Target, a bacterial DUF503 domain-containing protein: MVVVGAVKIELYIHGAQGLKEKRSVVKRVLNRLRENFPVSAAEVEDMDLHQKAVIACALVTNDKSHANSVLDKLVDYLVGTGLCEVGRASIELINL

Starting antibody Fv, heavy and light variable domains: VH: DVQLQQSGAELVRPGASVKLSCKASGYTFTKGVSHWVKQTPVHGLEWIGAIDPQDGFTAYSQKFKGKATKTADKSSSTAYMELRSLTSEDSAVYYCTINDIKAFSLDYWGQGTLVTVSS VL: DIVMTQSPKSMSMSVGERVTLSCKASENVRNYVSWYQQKPEQSPKLLIYGGSNRHTGVPDRFTGSGSATDFTLTLSSVQAEDLADYYCGQSRGQPGTFGAGTKLELK

Here is the predicted structure of the unmutated complex.
Amino acid sequence: MVVVGAVKIELYIHGAQGLKEKRSVVKRVLNRLRENFPVSAAEVEDMDLHQKAVIACALVTNDKSHANSVLDKLVDYLVGTGLCEVGRASIELINL
Amino acid sequence: DVQLQQSGAELVRPGASVKLSCKASGYTFTKGVSHWVKQTPVHGLEWIGAIDPQDGFTAYSQKFKGKATKTADKSSSTAYMELRSLTSEDSAVYYCTINDIKAFSLDYWGQGTLVTVSS
Amino acid sequence: DIVMTQSPKSMSMSVGERVTLSCKASENVRNYVSWYQQKPEQSPKLLIYGGSNRHTGVPDRFTGSGSATDFTLTLSSVQAEDLADYYCGQSRGQPGTFGAGTKLELK
């Protein structure tokens, strides 16, 4: 059984003064996620907004419970850093 | 064994600045996020801000923007917080804390540094 | 800012009694609530994170529960060493915020 776990996460970067600053924060967040979780990650929406980003992360596994656990912990990690505000996070588990 | 050793108590005059330190040991400094928290009897515990020691990125509570400046030195595993333009409202115990990957909260706390601002 | 309201402000207990402390958030904070213990002359110590997960080394008599806006910390059998101030805090919003605390005393 092939499971793809995916999550989309809204990020708010209060105080960012322009796109360059926002993109720098998002790049740091994506790097931290890739370092600590077995995911592919990218910014996917709201690329032209100064204080908001939408990122997505995905992993492949054979166990839905494992995929959900990893993605839940990933969201919890972001919230716990306090480095940006985490908005809505939407997890989907997809059987291939 | 995670330890956060904070600098000693400060007695300072209004208008001065103070720089507090927090030396970390027992974990990889760059894997955690360092935080600072103020405690007073009147306002209780207040989050000041966070710093990612890996690249120096900071976030501040709006209340403390302009009052507090955080830095981190990777080579000495030490977080710093400078408080400027001190008033009696800044008299408090200041804690450094860390968030590590296993918990999404303030996992470990330093012993606190008392700052007393007196005329 | 998200306001965290703790009740009661203080309570007196005998060793062995069951204690329940309340923490209410002014907005939905999902499960991003933590509980801290602060003994006299000491710094806060993390007890519970994520609403219900015990931090390393925390005795199993401490139980966190709740979600969204209503959270509780329960001590199933209070010990003398549990006399302290207890704080809840939320990390969903920025800034993170803390309740005013509940003081637990012996009768």
């Amino acid at each position: 059984m092939v499971v793809v776990g995916a999550v989309k996460i809204e990020l708010y970067i209060h105080g960012a003064q322009g796109l360059k600053e926002k993109r720098s924060v998002v790049k740091r967040v994506l790097n931290r996620l890739r370092e600590n979780f077995p995911v592919s990650a990218a910014e996917v929406e709201d690329m032209d907004l100064h204080q908001k980003a939408v990122i997505a992360c995905a992993l492949v596994t054979n166990d839905k419970s494992h995929a959900n656990s990893v993605l839940d912990k990933l969201v919890d990690y972001l919230v716990g850093t306090g480095l940006c505000e985490v908005g809505r996070a939407s997890i989907e588990l997809i059987n291939l | 064994d995670v330890q956060l050793q904070q600098s000693g108590a400060e007695l300072v005059r209004p208008g001065a600045s103070v720089k507090l330190s927090c030396k970390a040991s027992g974990y990889t400094f760059t894997k955690g996020v360092s935080h600072w928290v103020k405690q007073t009897p009147v306002h209780g515990l207040e989050w000041i801000g966070a710093i990612d020691p890996q690249d120096g990125f900071t976030a501040y509570s709006q209340k403390f923007k302009g009052k507090a400046t955080k830095t981190a030195d990777k080579s000495s595993s030490t977080a710093y917080m400078e408080l400027r333009s001190l008033t009696s409202e800044d008299s408090a115990v200041y804690y450094c804390t860390i968030n590590d990957i296993k918990a999404f909260s303030l996992d470990y706390w330093g012993q606190g540094t008392l700052v007393t601002v007196s005329s | 800012d998200i306001v965290m309201t703790q009740s009661p402000k203080s309570m007196s207990m005998s060793v062995g009694e069951r204690v329940t402390l309340s923490c209410k958030a002014s907005e939905n904070v999902r499960n991003y609530v933590s509980w801290y213990q602060q003994k006299p002359e000491q710094s806060p110590k993390l007890l519970i994170y994520g609403g219900s997960n015990r931090h390393t080394g925390v005795p199993d008599r401490f139980t966190g529960s709740g979600s969204a806006t209503d959270f509780t910390l329960t001590l199933s059998s209070v010990q003398a060493e549990d006399l302290a101030d207890y704080y809840c805090g939320q990390s969903r919003g920025q800034p993170g915020t803390f309740g005013a605390g509940t003081k637990l005393e012996l009768k």

The site took in helical residues from S24 to R32 and from V75 to T81, the G82–C84 loop, the E85–G87 strand, and H14 and G15 in another loop. At the start, heavy CDR-H2 faced the target's R28 and R32, CDR-H3 lay against D76, Y77 and G80, and the light chain reached from D76 to G87.

Binder residues are marked heavy or light and numbered sequentially along each chain; unmarked residues are the target's. All structures here were computed, and every outcome reflects a prediction for the interface, not a measured affinity. Each trial was built on and compared with the parent, the best design up to that point.

## Trial 1: light P95Q

Light P95Q ranked far lower than the starting design. This CDR-L3 proline had no steady contact with the target, and the mutant could not be placed with confidence. Proline restricts the backbone, so it may have shaped the loop for its neighbor, light Q94, which hydrogen-bonded to the G82 backbone.

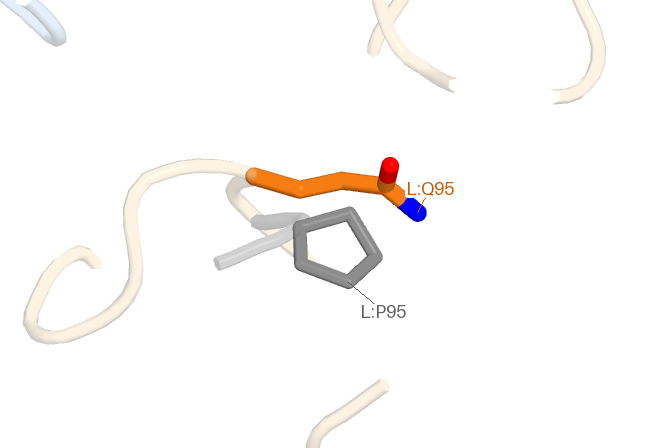
Light P95Q, with no target residue near enough to draw; close-ups show the old side chain in gray, the new in orange and target residues in blue. Each close-up shows one of several predicted models, with close polar atoms joined by dashes; some don't hold up in repeat predictions, and the text doesn't count them.

## Trial 2: heavy D52E/I101L, light N31D

Heavy D52E/I101L with light N31D underperformed badly in silico. Heavy D52 had formed a salt bridge with R32 and packed against L83, heavy I101 had rested on N36, F37 and Y77, and light N31 in CDR-L1 had no stable contact. The substitutions were chemically modest, yet no reliable complex emerged, and none could be singled out as the cause.

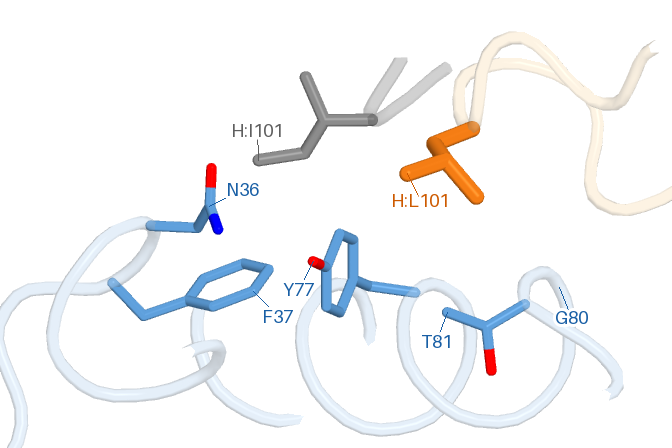
Heavy I101L beside target N36, F37, Y77, G80 and T81.

## Trial 3: light Q94G

Light Q94G was expected to reduce affinity sharply. Glycine removed the CDR-L3 side chain that had hydrogen-bonded to the G82 backbone, and the binding mode became uncertain. Both the missing amide and a more flexible loop could have contributed.

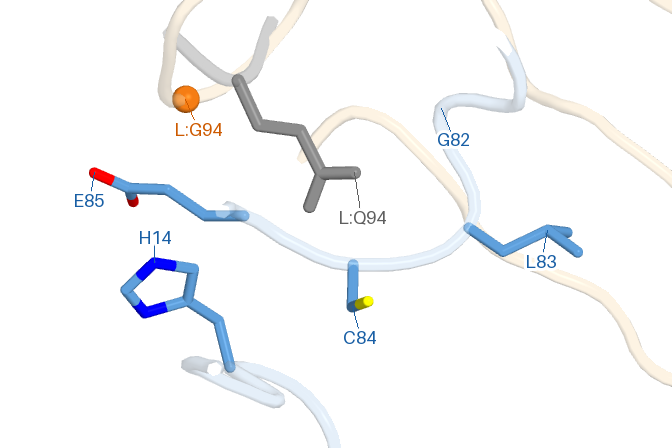
Light Q94G with target H14 and G82 through E85.

## Trial 4: heavy I101V

Heavy I101V ranked about level with the parent and was not kept. The shorter CDR-H3 side chain still packed against N36 and Y77 but no longer against F37, suggesting that this particular contact added little.

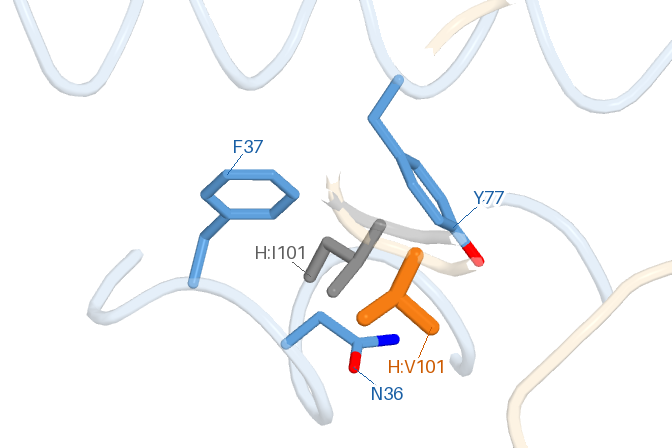
Heavy I101V next to target N36, F37 and Y77.

## Trial 5: light Y32K

With light Y32K, the design ranked much lower. The CDR-L1 tyrosine had hydrogen-bonded to D76 and packed against D76 and V79. Lysine could in principle pair with the aspartate, but no dependable pose was found. A flexible, charged chain was probably a poor substitute for a ring that covered nonpolar surface while positioning a hydroxyl.

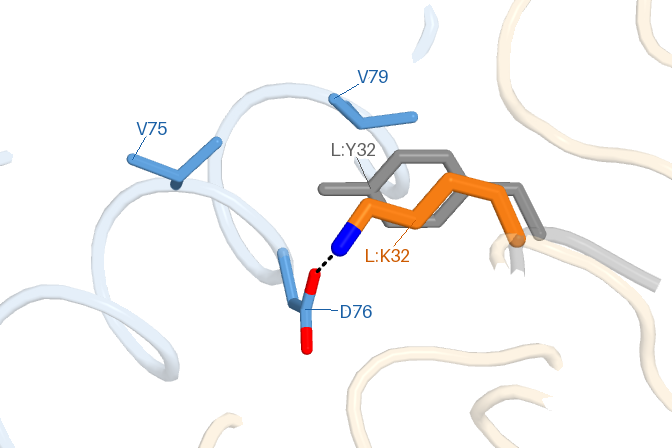
Light Y32K with target V75, D76 and V79.

## Trial 6: heavy F57I

Heavy F57I outperformed the starting design in silico and became the parent. In CDR-H2, phenylalanine had lain against V25, R28 and L83; isoleucine lay against S24, V25 and R28. Heavy D52 and Q54 also gained packing on R28, although heavy Q54 lost a hydrogen bond to E35. The smaller, branched hydrophobe may have let the loop settle more closely around R28.

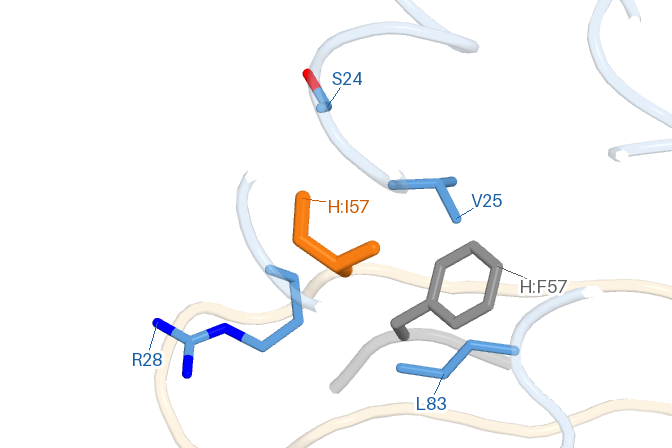
Heavy F57I among target S24, V25, R28 and L83.

## Trial 7: heavy Q54R

Heavy Q54R was expected to reduce affinity. The CDR-H2 glutamine had packed against R28. Arginine formed a salt bridge with E35 and lay against R32, bringing like charges together. Heavy D52 lost its packing on R28 and R32, while light Q94 gained contact with H14. Repulsion and the disturbed packing apparently cost more than the new salt bridge returned.

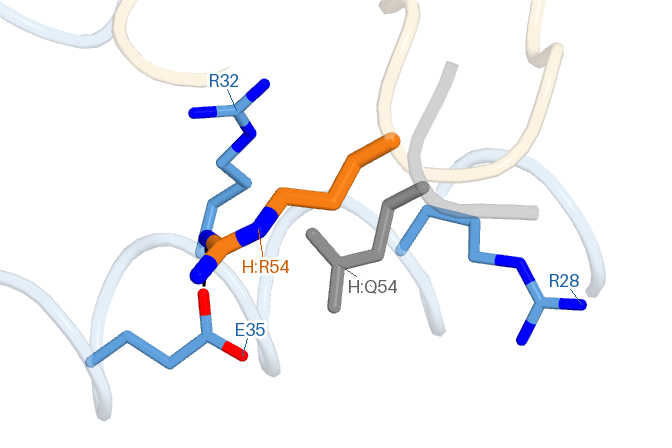
Heavy Q54R with target R28, R32 and E35.

## Trial 8: light Q94K

Light Q94K ranked far below the parent. By now the glutamine bonded to the G82 backbone, packed against C84 and used its own backbone to hydrogen-bond with E85. Lysine kept a bond to G82 and lay against H14 and E85, but lost the C84 contact and the E85 bond.

Elsewhere, light R92 gained a bond to the V86 backbone, while heavy G32 and D52 lost a backbone bond and packing, respectively, with R32. Reaching G82 was evidently not enough; the loop's fit along C84 and E85 seemed to matter too.

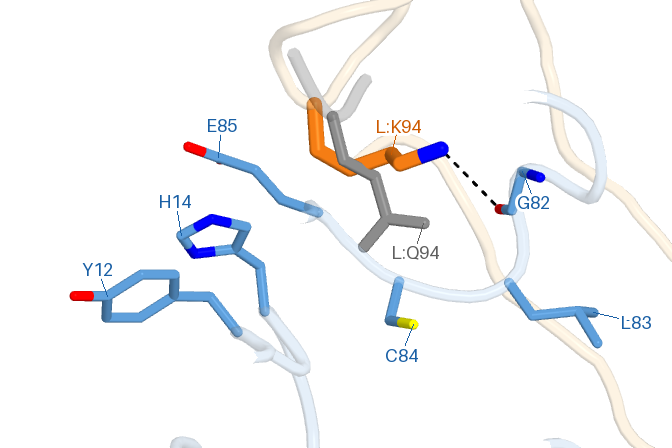
Light Q94K with target Y12, H14 and G82 through E85.

## Trial 9: heavy D52W/A59M/F104K

Heavy D52W/A59M/F104K fell far down the ranking. In the parent, heavy D52 sat against R28, R32 and L83 and paired with R32, heavy A59 touched L83, and heavy F104 touched D76. The mutant had no trustworthy pose. Losing the acid and adding bulk at two CDR-H2 positions near L83 was a plausible cause, but the three mutations were not separated.

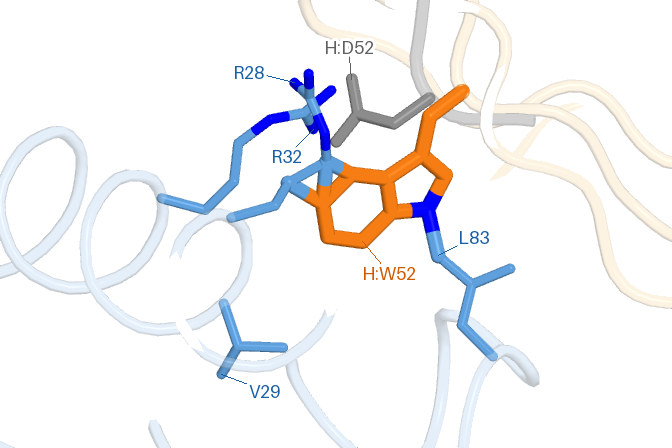
Heavy D52W with target R28, V29, R32 and L83.

## Trial 10: light R92K

Light R92K left predicted affinity essentially unchanged, and the parent stayed. The CDR-L3 arginine had formed a salt bridge with E85, whereas lysine only grazed V79, E85 and V86. That bridge therefore appeared dispensable, as ion pairs often are when water competes for both charges.

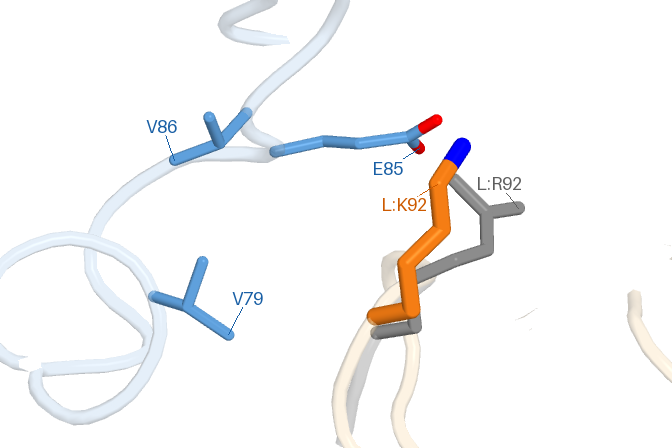
Light R92K near target V79, E85 and V86.

## Trial 11: heavy G32E

Heavy G32E was expected to enhance affinity and was carried forward alongside heavy F57I. The CDR-H1 glycine had made a backbone hydrogen bond to R32; glutamate only brushed that arginine and formed no salt bridge. Heavy V33 gained packing on L83, and heavy I101 on N36 and F37. The benefit may have been indirect, through better seating of nearby hydrophobic side chains.

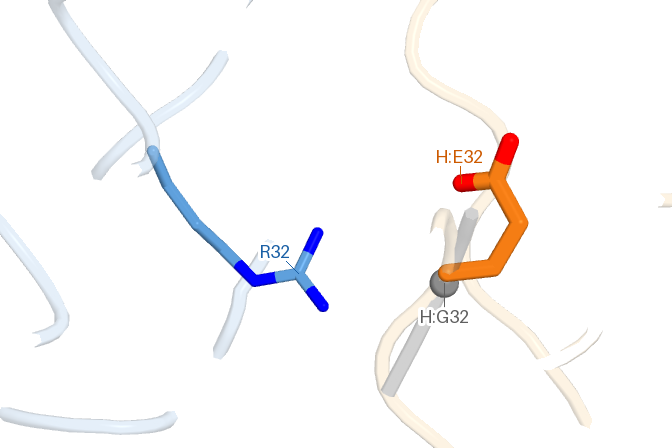
Heavy G32E beside target R32.

## Trial 12: heavy F104H

Heavy F104H performed on a par with the parent in silico and was not adopted. Histidine packed against D76 as phenylalanine had, so this CDR-H3 position seemed to accept a smaller, more polar ring.

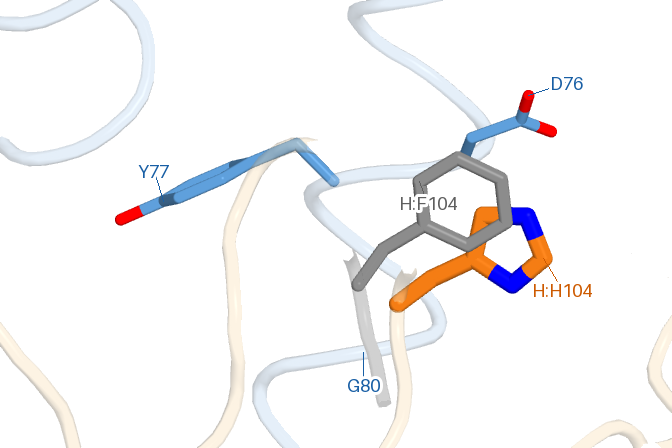
Heavy F104H with target D76, Y77 and G80.

## Trial 13: light P95Q

On the current parent, light P95Q again ranked far lower. Neither proline nor glutamine held a steady target contact, but this time a pose could be examined. Light Q94 lost its hydrogen bonds to G82 and E85, bonding instead to the H14 and L83 backbones and packing against H14. Heavy D55 also lost packing on R28. The shift supported the idea that the proline positioned its neighbor.

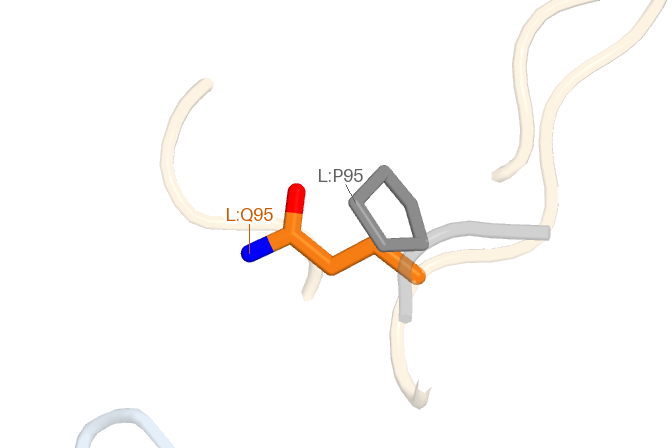
Light P95Q, with no target residue within drawing range.

## Trial 14: heavy P53D

Heavy P53D underperformed the parent in silico. Proline and aspartate alike made only glancing contact with R32, so the added acid found no salt bridge. Heavy E32 even gained a backbone hydrogen bond to R32. The contacts did not explain the decline, though CDR-H2 may have relied on proline for its shape.

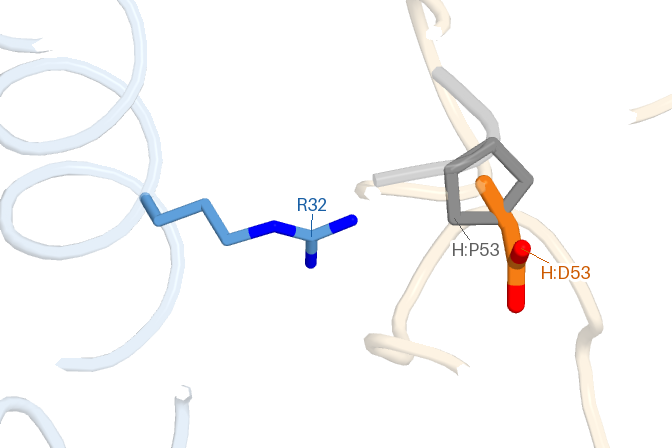
Heavy P53D beside target R32.

## Trial 15: heavy F104N, light S91A/P95Q

Heavy F104N with light S91A/P95Q was expected to reduce affinity greatly. Heavy N104 did not hold the D76 contact, light A91 in CDR-L3 skimmed V79 as serine had, and light Q95 made no steady contact. Light Q94 again traded its G82 and E85 bonds for the H14 and L83 backbones. This matched light P95Q alone, making that mutation the likeliest cause.

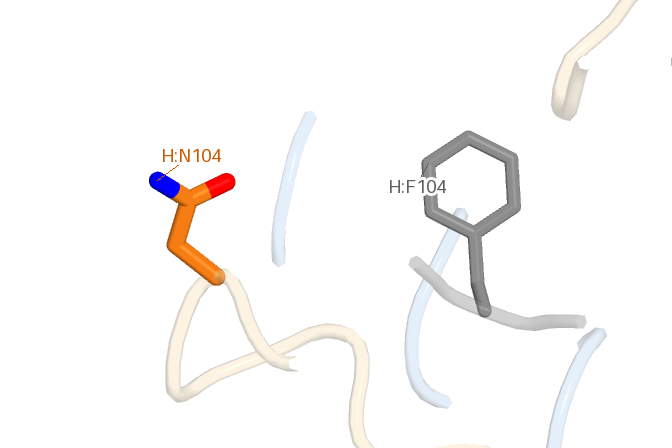
Heavy F104N, with the old binder laid onto the new pose and no target residue close enough to draw.

## Trial 16: heavy F104N, light S91A/R92L

Heavy F104N with light S91A/R92L ranked higher, and all three mutations passed into the parent. Here heavy N104 packed against D76, as phenylalanine had, and light A91 still only skimmed V79. Light L92 gave up the E85 salt bridge for faint contact with V79, E85 and V86.

A polar amide could suit the aspartate, and leucine the valines, but the contacts showed no clear source for the gain and no mutation was isolated. The result did suggest that heavy F104N and light S91A were tolerable with light P95 intact.

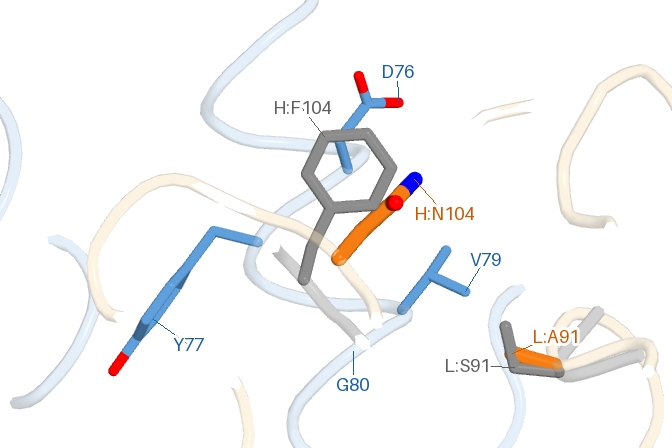
Heavy F104N and light S91A with target D76, Y77, V79 and G80.

## Trial 17: light P95Q

Added to this parent, light P95Q underperformed by a wide margin in silico. The position itself still had no stable contact. Light Q94 once more lost its G82 and E85 bonds, along with packing on E85, and moved to bond with the H14 and L83 backbones and lie against L83. The proline's apparent structural role had persisted despite the nearby CDR-L3 changes.

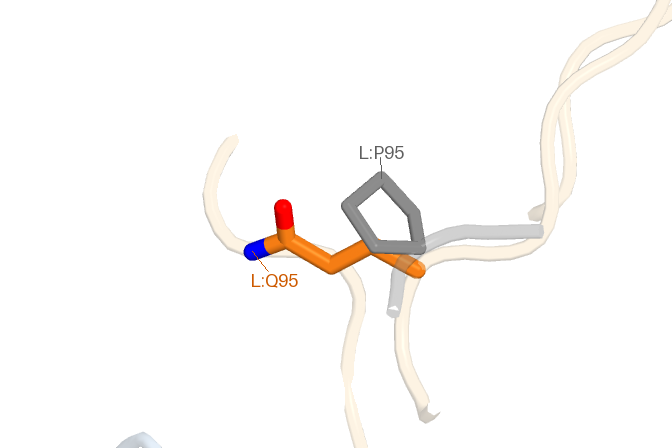
Light P95Q, with no target residue near enough to be shown.

## Trial 18: light Q94G

Light Q94G ranked far lower on this parent too. Glutamine had hydrogen-bonded with G82 and E85 and packed against C84 and E85, while glycine kept only marginal contact with H14 and E85. Heavy K65, in the framework, also lost a bond to the G15 backbone. Removing the side chain seemed to loosen this whole edge of the interface.

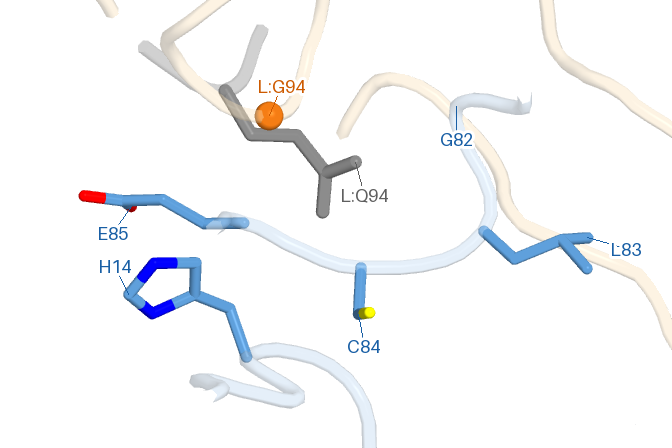
Light Q94G with target H14 and G82 through E85.

## The final design and what the target favored

The best design came from trial 16 and carried heavy G32E/F57I/F104N and light S91A/R92L. It ranked far higher than the start, with a confidently predicted interface.

Final sequences: VH: DVQLQQSGAELVRPGASVKLSCKASGYTFTKEVSHWVKQTPVHGLEWIGAIDPQDGITAYSQKFKGKATKTADKSSSTAYMELRSLTSEDSAVYYCTINDIKANSLDYWGQGTLVTVSS VL: DIVMTQSPKSMSMSVGERVTLSCKASENVRNYVSWYQQKPEQSPKLLIYGGSNRHTGVPDRFTGSGSATDFTLTLSSVQAEDLADYYCGQALGQPGTFGAGTKLELK

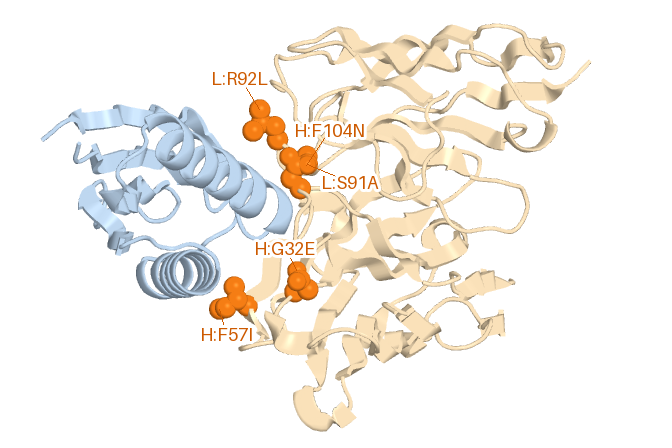
The whole final complex, with the target in pale blue, the binder in pale orange and side chains that differ from the start as orange spheres.

The predictions favored close, hydrogen-bonded contact along the target's G80–E85 stretch. Light Q94 bonded to G82 and E85, apparently held in place by light P95, while heavy N99 and H35 bonded to the G80 and T81 backbones. Small hydrophobes at heavy V33 and A59 covered L83. At D76 and V79, the tyrosine ring and hydroxyl of light Y32 were preferred to lysine.

Around R28 and R32, the favored arrangement had a short acid, heavy D52, pairing with both arginines, although it was only ever changed in combination. Beside it sat a neutral heavy Q54 and a branched hydrophobe, heavy I57, against S24, V25 and R28. Glutamate was preferred to glycine at heavy 32, without a salt bridge. There was more latitude at heavy 101 and 104 and at light 92, where the E85 salt bridge was expendable.

The predictions argued against glycine or lysine at light 94, arginine at heavy 54 next to R32, and the replacements tried for light P95 and heavy P53. Those prolines made little or no contact with the target, yet changing either was expected to reduce affinity.